# Redesigning a minibinder against an unannotated Actinomycetes protein

The target is an unannotated protein from an Actinomycetes bacterium, possibly just one domain of it.

Target sequence: MRRSVRAGLVAVSMSTVVIAGCGGSSGSDSGSTDGATPPDVVAKGDDALKFDQARYAATAGSVEIELVNSGSQPHSLLIEKVSGFKKLSVSGKGDIDRGTATLEPGTYTIYCDVVGHRGAGMEAKLIIS

Starting minibinder: QIYVSRDEARELMRDFVLKVHRGELSKREMRRTYERIYRIFMENGYDDDAREAREFFELNYYQ

Predicted structure:
């Protein structure tokens, strides 16, 4: 049951449909609210020079990734060997940056390129299925 | 000769980076620690990590 759910299902707030009636249908309300969907991946970087998870997972296709700075050290997020993905960068506590990558199924490495951080272990796996 | 896993070597590097950021090392200590970490990375074949350790050291040791 795990990753079958981006449970956050955006509908996080007003998802009136308790009945699982959304078994994979459009999921959009007919209301013209802010069509914003939650990111597919949220990675938090901290002052221990780590992402908050060693592995992240998302469904193949258009993957929205958010980098959050939970500490005061600057951080970045790149996807190894995916040069078309614009690097995410956050500099101060609470800063957020977002971007989208088109990814085929596979295991990717995300990492921080602030000098010293990757060598300190600031990388994680991104499992796309 | 002594195998150190990449994760173990990176933990040494992380401790080093944090100590430098906190101002906890004299210049002599910084160079000595850097040289040890660089050697560990190189001897175990972690060449990219060694290069990054050198770049970090140079940015912080020479100002």
């Amino acid at each position: 049951m795990r990753r079958s759910v981006r449970a956050g299902l955006v509908a996080v707030s007003m998802s009136t449909v308790v009945i699982a009636g959304c078994g994979g249908s459009s999921g959009s309300d007919s209301g013209s609210t802010d069509g914003a969907t939650p990111p597919d991946v949220v990675a938090k970087g901290d002052d221990a020079l780590k992402f908050d998870q060693a592995r992240y997972a998302a469904t193949a296709g258009s993957v929205e990734i958010e980098l959050v700075n939970s500490g005061s050290q600057p951080h970045s997020l790149l996807i190894e060997k995916v040069s078309g993905f614009k690097k995410l960068s956050v500099s101060g506590k609470g800063d957020i940056d977002r971007g989208t990558a088109t990814l085929e199924p596979g295991t990717y490495t995300i990492y921080c390129d602030v000098v010293g951080h990757r060598g300190a272990g600031m990388e994680a796996k991104l499992i796309i299925s | 000769q002594i195998y150190v896993s990449r994760d173990e070597a990176r933990e040494l590097m992380r401790d080093f980076v944090l100590k430098v950021h906190r101002g906890e090392l004299s210049k002599r200590e910084m160079r000595r620690t850097y040289e040890r970490i660089y050697r560990i990375f190189m001897e175990n074949g972690y060449d990219d990590d060694a290069r990054e350790a050198r770049e970090f050291f140079e940015l912080n040791y020479y100002q």

Every structure here is computed, and every verdict on binding comes from a predicted interface rather than a measurement.

## Arginine 14 to phenylalanine, glutamate 52 to leucine

This pair of binder mutations is predicted to be strongly deleterious. On the binder's first helix, Arg14 hydrogen-bonds to the backbone of target Ala48, while on its third, Glu52 bonds to the target's backbone from Gly116 to Gly119. The greasy replacements still pack but cannot make those bonds, which probably explains the loss. The starting design remains the incumbent.

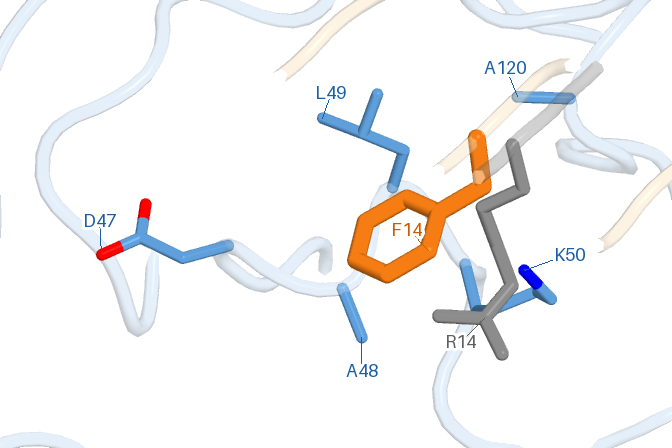
Arginine 14 to phenylalanine near target Ala48 and Leu49, with the old side chain gray, the new one orange and target residues blue. The close-ups each come from a single predicted structure, whose polar contacts are dashed; the text goes by what most predictions agree on, which may be fewer bonds.

## Methionine 13 to tyrosine, glutamate 52 to asparagine

Together these are predicted to be deleterious. Met13, on the first helix, lies against target Gly119 and Ala120, whereas tyrosine keeps only Gly119. Asn52 has no lasting contact, perhaps because a short, neutral amide is a poorer partner for backbone NH groups than a carboxylate.

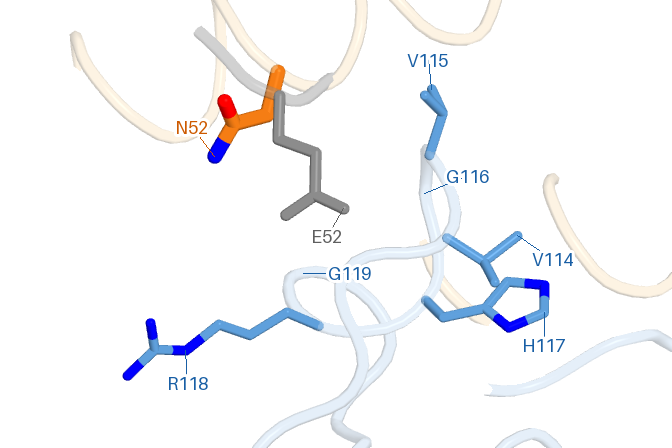
Glutamate 52 to asparagine beside target Val114 to Gly119.

## Arginine 10 to lysine, glutamate 52 to threonine

The prediction is strongly deleterious. Lys10, on the first helix, preserves arginine's salt bridge to target Glu123 but gives up its packing on Gly119, Ala120 and Gly121. Thr52 only grazes target Gly116, so the backbone bonds disappear again. Either mutation could be responsible.

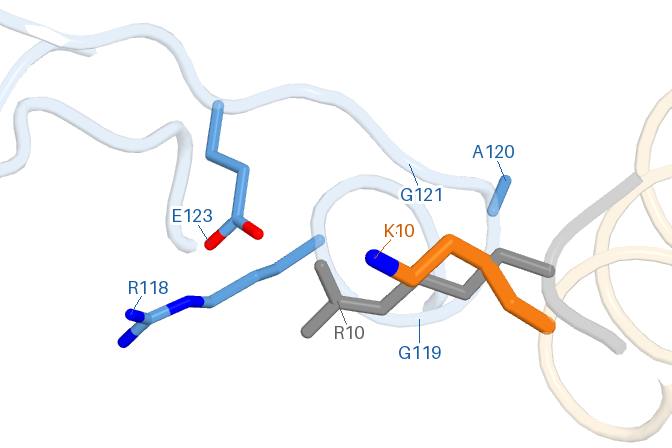
Arginine 10 to lysine near target Arg118 to Gly121 and Glu123.

## Arginine 10 to asparagine, arginine 54 to lysine

These mutations are predicted to be beneficial, and the design becomes the incumbent. Asn10 keeps the packing on target Gly119 to Gly121 and adds a hydrogen bond to the Gly119 backbone. Binder Arg6 takes over the Glu123 salt bridge, along with the proximity to positively charged target Arg118. Position 54, on the third helix, has no regular contact either way, so asparagine is the likelier contributor, though it is not tested alone.

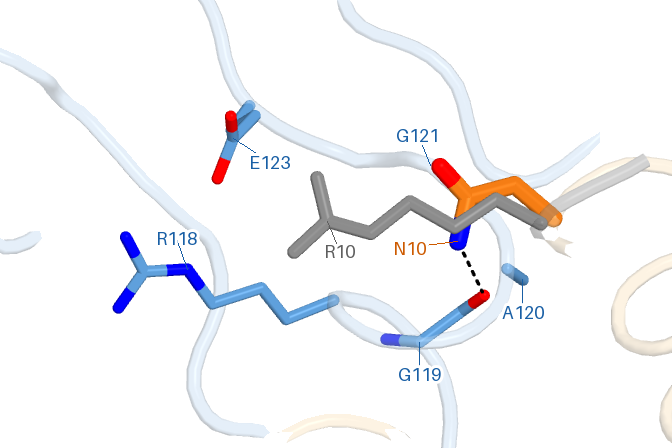
Arginine 10 to asparagine near target Arg118 to Gly121 and Glu123.

## Asparagine 10 to tyrosine, glutamate 55 to phenylalanine

Adding both rings is predicted to be strongly deleterious. Tyr10 covers the same target residues as asparagine but loses the bond to Gly119. On the third helix, Glu55 rests against target Val115, which phenylalanine hardly reaches. The extra bulk apparently buys no useful packing.

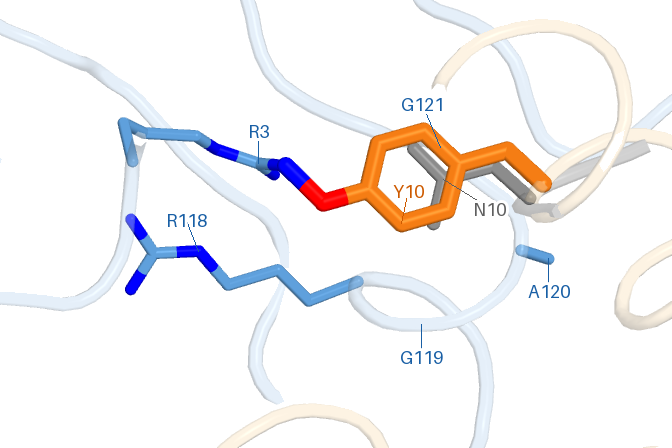
Asparagine 10 to tyrosine near target Arg118 to Gly121, with the old binder laid onto the new pose.

## Histidine 21 to leucine

On its own, this mutation is predicted to be beneficial, and it joins the incumbent. His21, on the first helix, only brushes target Gln73 and His117, and leucine only brushes Gln73. The contacts do not explain the gain, although leucine's preference for helices might contribute.

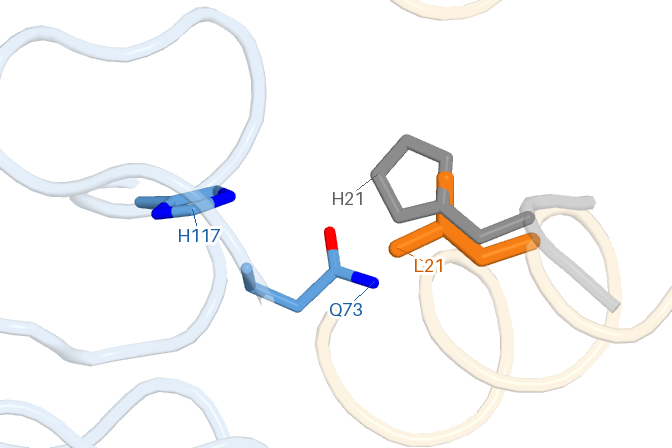
Histidine 21 to leucine near target Gln73 and His117.

## Leucine 18 to tyrosine

Tyrosine here is predicted to be strongly deleterious. Leu18, on the first helix, sits against target Leu49. The ring keeps that contact, reaches target Gln73 and hydrogen-bonds to the Asp47 backbone, but binder Glu52 loses its hold on Gly116. A larger residue may disturb how the other helix seats, at a cost the new contacts cannot repay.

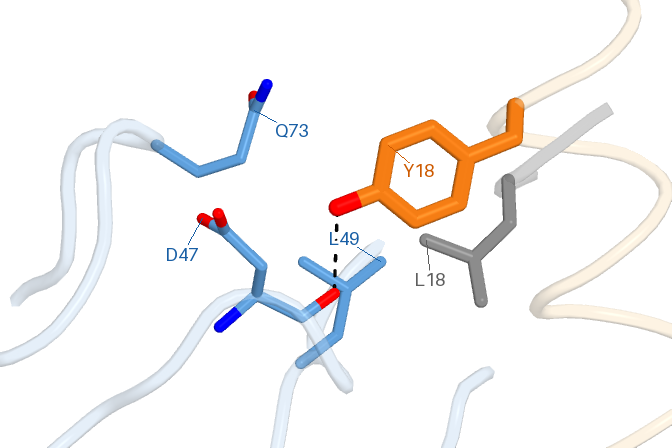
Leucine 18 to tyrosine near target Asp47, Leu49 and Gln73.

## Glutamate 11 to proline

The predicted effect is neutral, and the incumbent keeps glutamate. Glu11 forms a salt bridge with target Lys50 in the starting design but by now scarcely meets it, so little is lost when proline drops the contact. Proline usually strains a helix, yet no penalty shows here.

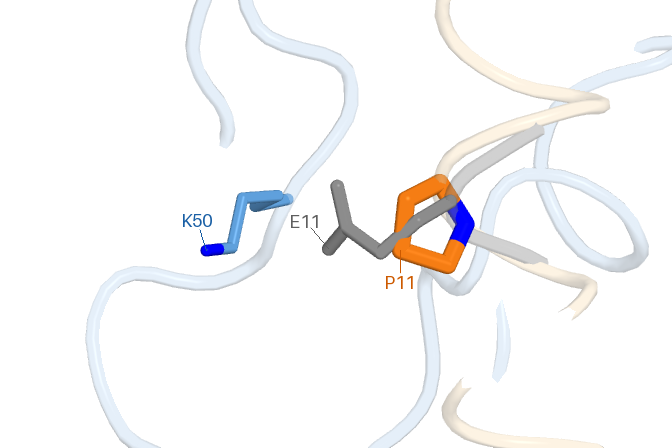
Glutamate 11 to proline near target Lys50.

## Glutamate 52 to arginine

Reversing this charge is predicted to be strongly deleterious. The bonds to the target backbone from Gly116 to Gly119 vanish, and Arg52 lies against target Arg118, positive beside positive. This mutation isolates position 52 and suggests that the site needs a hydrogen-bond acceptor, ideally a negative one.

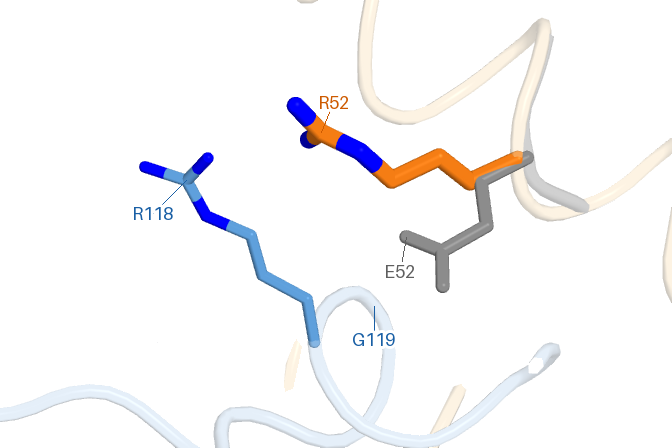
Glutamate 52 to arginine near target Arg118 and Gly119, with the old binder laid onto the new pose.

## Leucine 18 to phenylalanine

Phenylalanine is predicted to be strongly deleterious. It adds target Ala48 to the Leu49 contact, but binder Arg6 loses its salt bridge to Glu123 and Asn10 its bond to Gly119. As with tyrosine, polar contacts fail elsewhere, which points to the ring itself rather than tyrosine's hydroxyl.

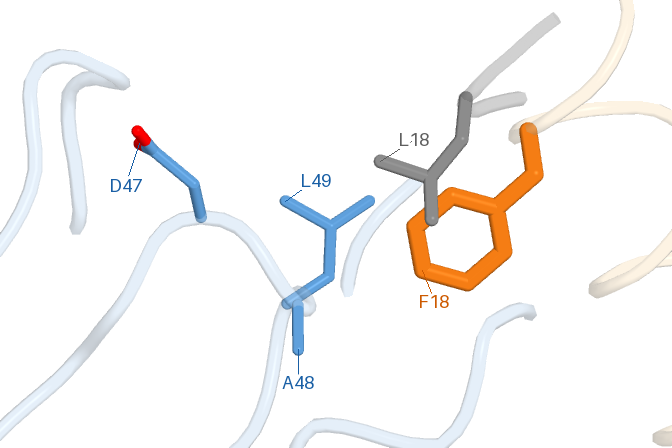
Leucine 18 to phenylalanine near target Asp47, Ala48 and Leu49.

## Aspartate 7 to serine, glutamate 52 to aspartate

This design is predicted to be beneficial and takes over as incumbent. Asp52 retains the backbone bonds to target Gly116 and Gly119, gives up those to His117 and Arg118, and packs against Gly119 instead of Arg118. Binder Met13 now meets Gly116, and binder Asp49 meets Gly119. The shorter acid may let the surfaces sit closer. Position 7, on the first helix, stays out of steady contact, but its share cannot be separated.

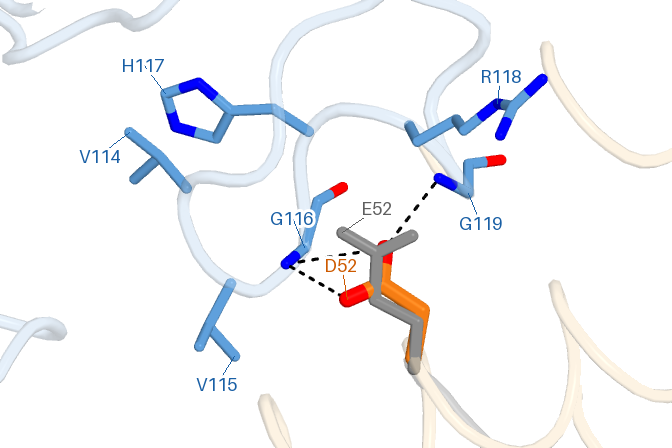
Glutamate 52 to aspartate beside target Val114 to Gly119, with the old binder laid onto the new pose.

## Arginine 14 to glutamate, leucine 59 to histidine

The two are predicted to be strongly deleterious, and the binder can no longer be placed with confidence. In the incumbent, Arg14 bonds to the target's Ala48 backbone and packs against Lys50 and Ala120, while Leu59, on the third helix, covers Val115. Glutamate might seem a good partner for Lys50, but it cannot donate that hydrogen bond, and histidine is less hydrophobic than leucine. Without a reliable pose, both explanations are tentative.

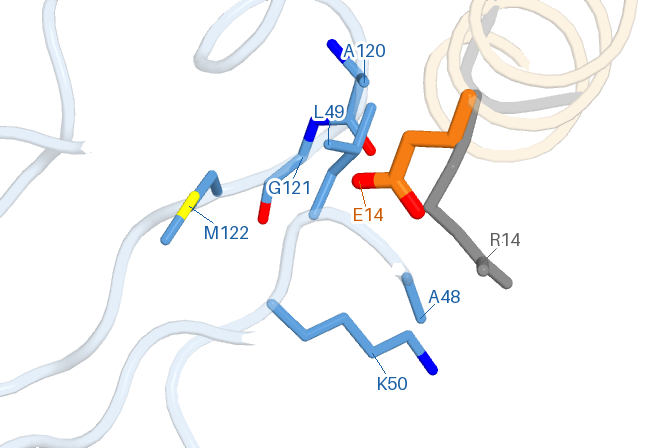
Arginine 14 to glutamate near target Ala48, Lys50 and Ala120, with the variant laid onto the earlier design's pose.

## Glutamate 55 to alanine

Trimming this side chain is predicted to be neutral, so Glu55 stays. Alanine largely withdraws from target Val115, while binder Asp52 gains a bond to the Arg118 backbone. The glutamate's packing seems dispensable.

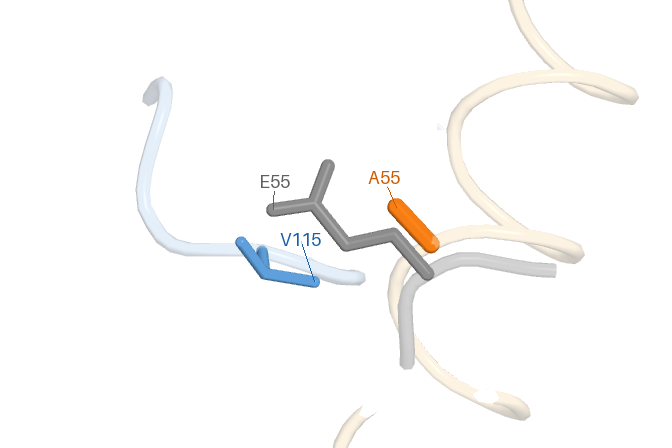
Glutamate 55 to alanine near target Val115.

## Leucine 21 to glutamine, aspartate 52 to glutamate

The combination is predicted to be deleterious, even though Gln21 gains a hydrogen bond to target Gln73. Glu52 still bonds to the target's Gly116 and Gly119, but the contacts that binder Met13 and Asp49 gained alongside aspartate disappear. That fits a preference for the shorter acid, although losing Leu21 may also matter.

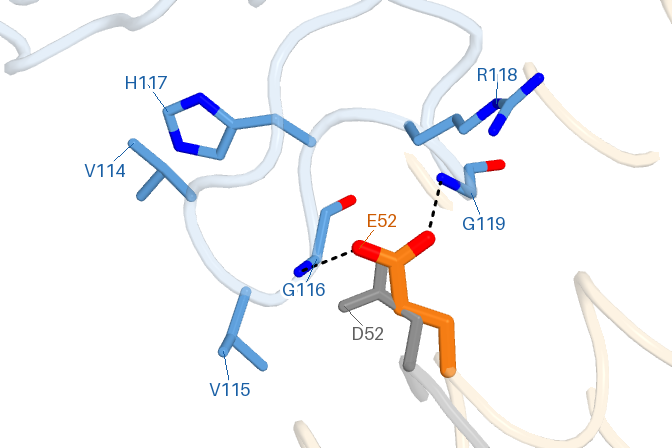
Aspartate 52 to glutamate beside target Val114 to Gly119.

## Arginine 6 to valine, leucine 21 to valine

Installing both valines is predicted to be strongly deleterious. Neither keeps a stable target contact, and the binder shifts. The clearest loss is the salt bridge from Arg6, on the first helix, to target Glu123, though valine's poor fit in helices could count at both positions.

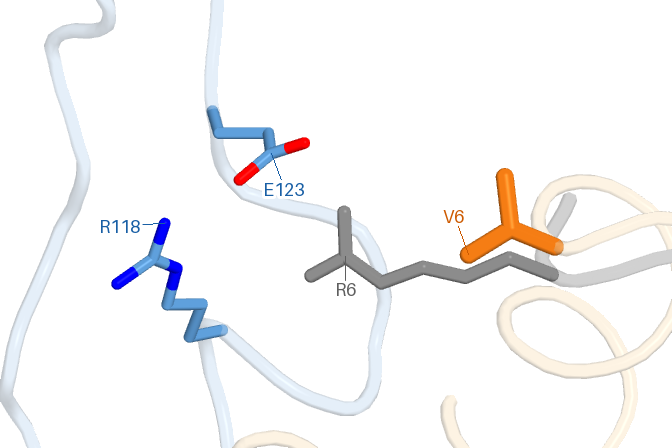
Arginine 6 to valine near target Arg118 and Glu123.

## Methionine 13 to glutamine, leucine 18 to methionine

This pairing is predicted to be deleterious. Gln13 keeps target Gly119 and Ala120 but loses Gly116, as does binder Val17, and Met18 trades target Leu49 for Ala48. Binder Glu11 regains its salt bridge to Lys50, which apparently does not make up for the thinner hydrophobic packing.

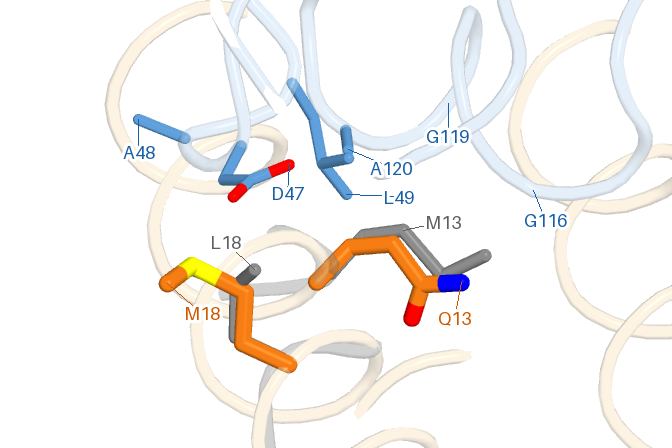
Methionine 13 to glutamine and leucine 18 to methionine near target Ala48, Leu49, Gly116, Gly119 and Ala120.

## Asparagine 10 to serine, methionine 13 to tyrosine

A deleterious effect is predicted for these two. Ser10 keeps the bond to target Gly119 but no longer packs on Ala120 and Gly121. Tyr13 meets the same residues as methionine, yet binder Val17 leaves Gly116 and binder Asp49 leaves Gly119. Serine may be too small, tyrosine too bulky, or both.

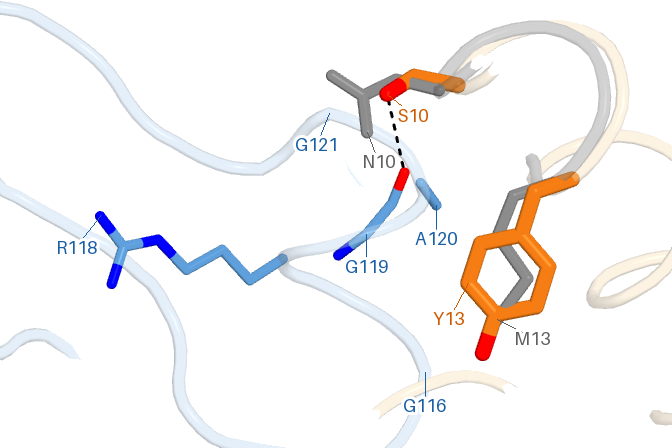
Asparagine 10 to serine and methionine 13 to tyrosine near target Gly116 and Arg118 to Gly121.

## Arginine 14 to glycine

Removing this side chain is predicted to be strongly deleterious. The bond to target Ala48 and the packing on Lys50 go, and the binder adopts a different pose in which Gly14 just skims Gly116, Gly119 and Ala120. Arg14 looks like an anchor despite the like charge of Lys50, although glycine may also weaken the helix.

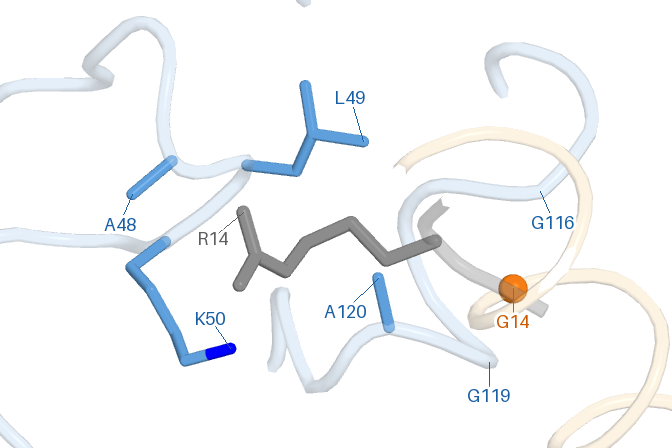
Arginine 14 to glycine near target Ala48, Leu49, Lys50 and Ala120.

## The resulting design and what the target wants

The best design is the incumbent produced by aspartate 7 to serine and glutamate 52 to aspartate, which also carries Asn10, Leu21 and Lys54. It is predicted to bind far better than the start, with a confidently modelled interface.

Final sequence: QIYVSRSEANELMRDFVLKVLRGELSKREMRRTYERIYRIFMENGYDDDARDAKEFFELNYYQ

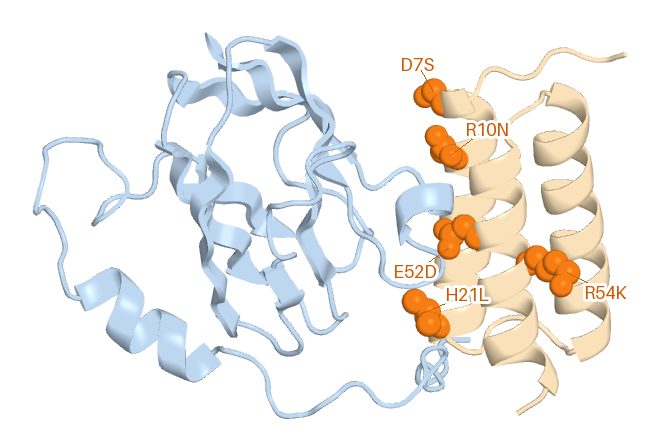
The whole final complex, with the target pale blue, the binder pale orange and side chains that differ from the start as orange spheres.

The predictions favor polar side chains that grip the target's exposed backbone: an acid at binder position 52, probably best as aspartate, for Gly116 and Gly119; asparagine at 10 for Gly119; and arginine at 14 for Ala48. They also favor keeping Arg6 within reach of target Glu123.

Around these anchors, the modelled interface uses hydrophobic packing. Binder Met13 covers the target's glycine-rich stretch, Val17 and Leu18 meet Leu49, and Phe56 and Leu59 meet Val115, though Val17 and Phe56 are never varied. Leucine is preferred at 21 for reasons the contacts leave unclear, while 11 tolerates proline and 55 alanine.

The predictions argue most clearly against aromatic rings at 18, a positive charge at 52 and stripping away Arg14. Paired mutations also caution against uncharged residues at 52 and tyrosine at 10 or 13. On this target, an added contact is not expected to help if it unseats the backbone hydrogen bonds.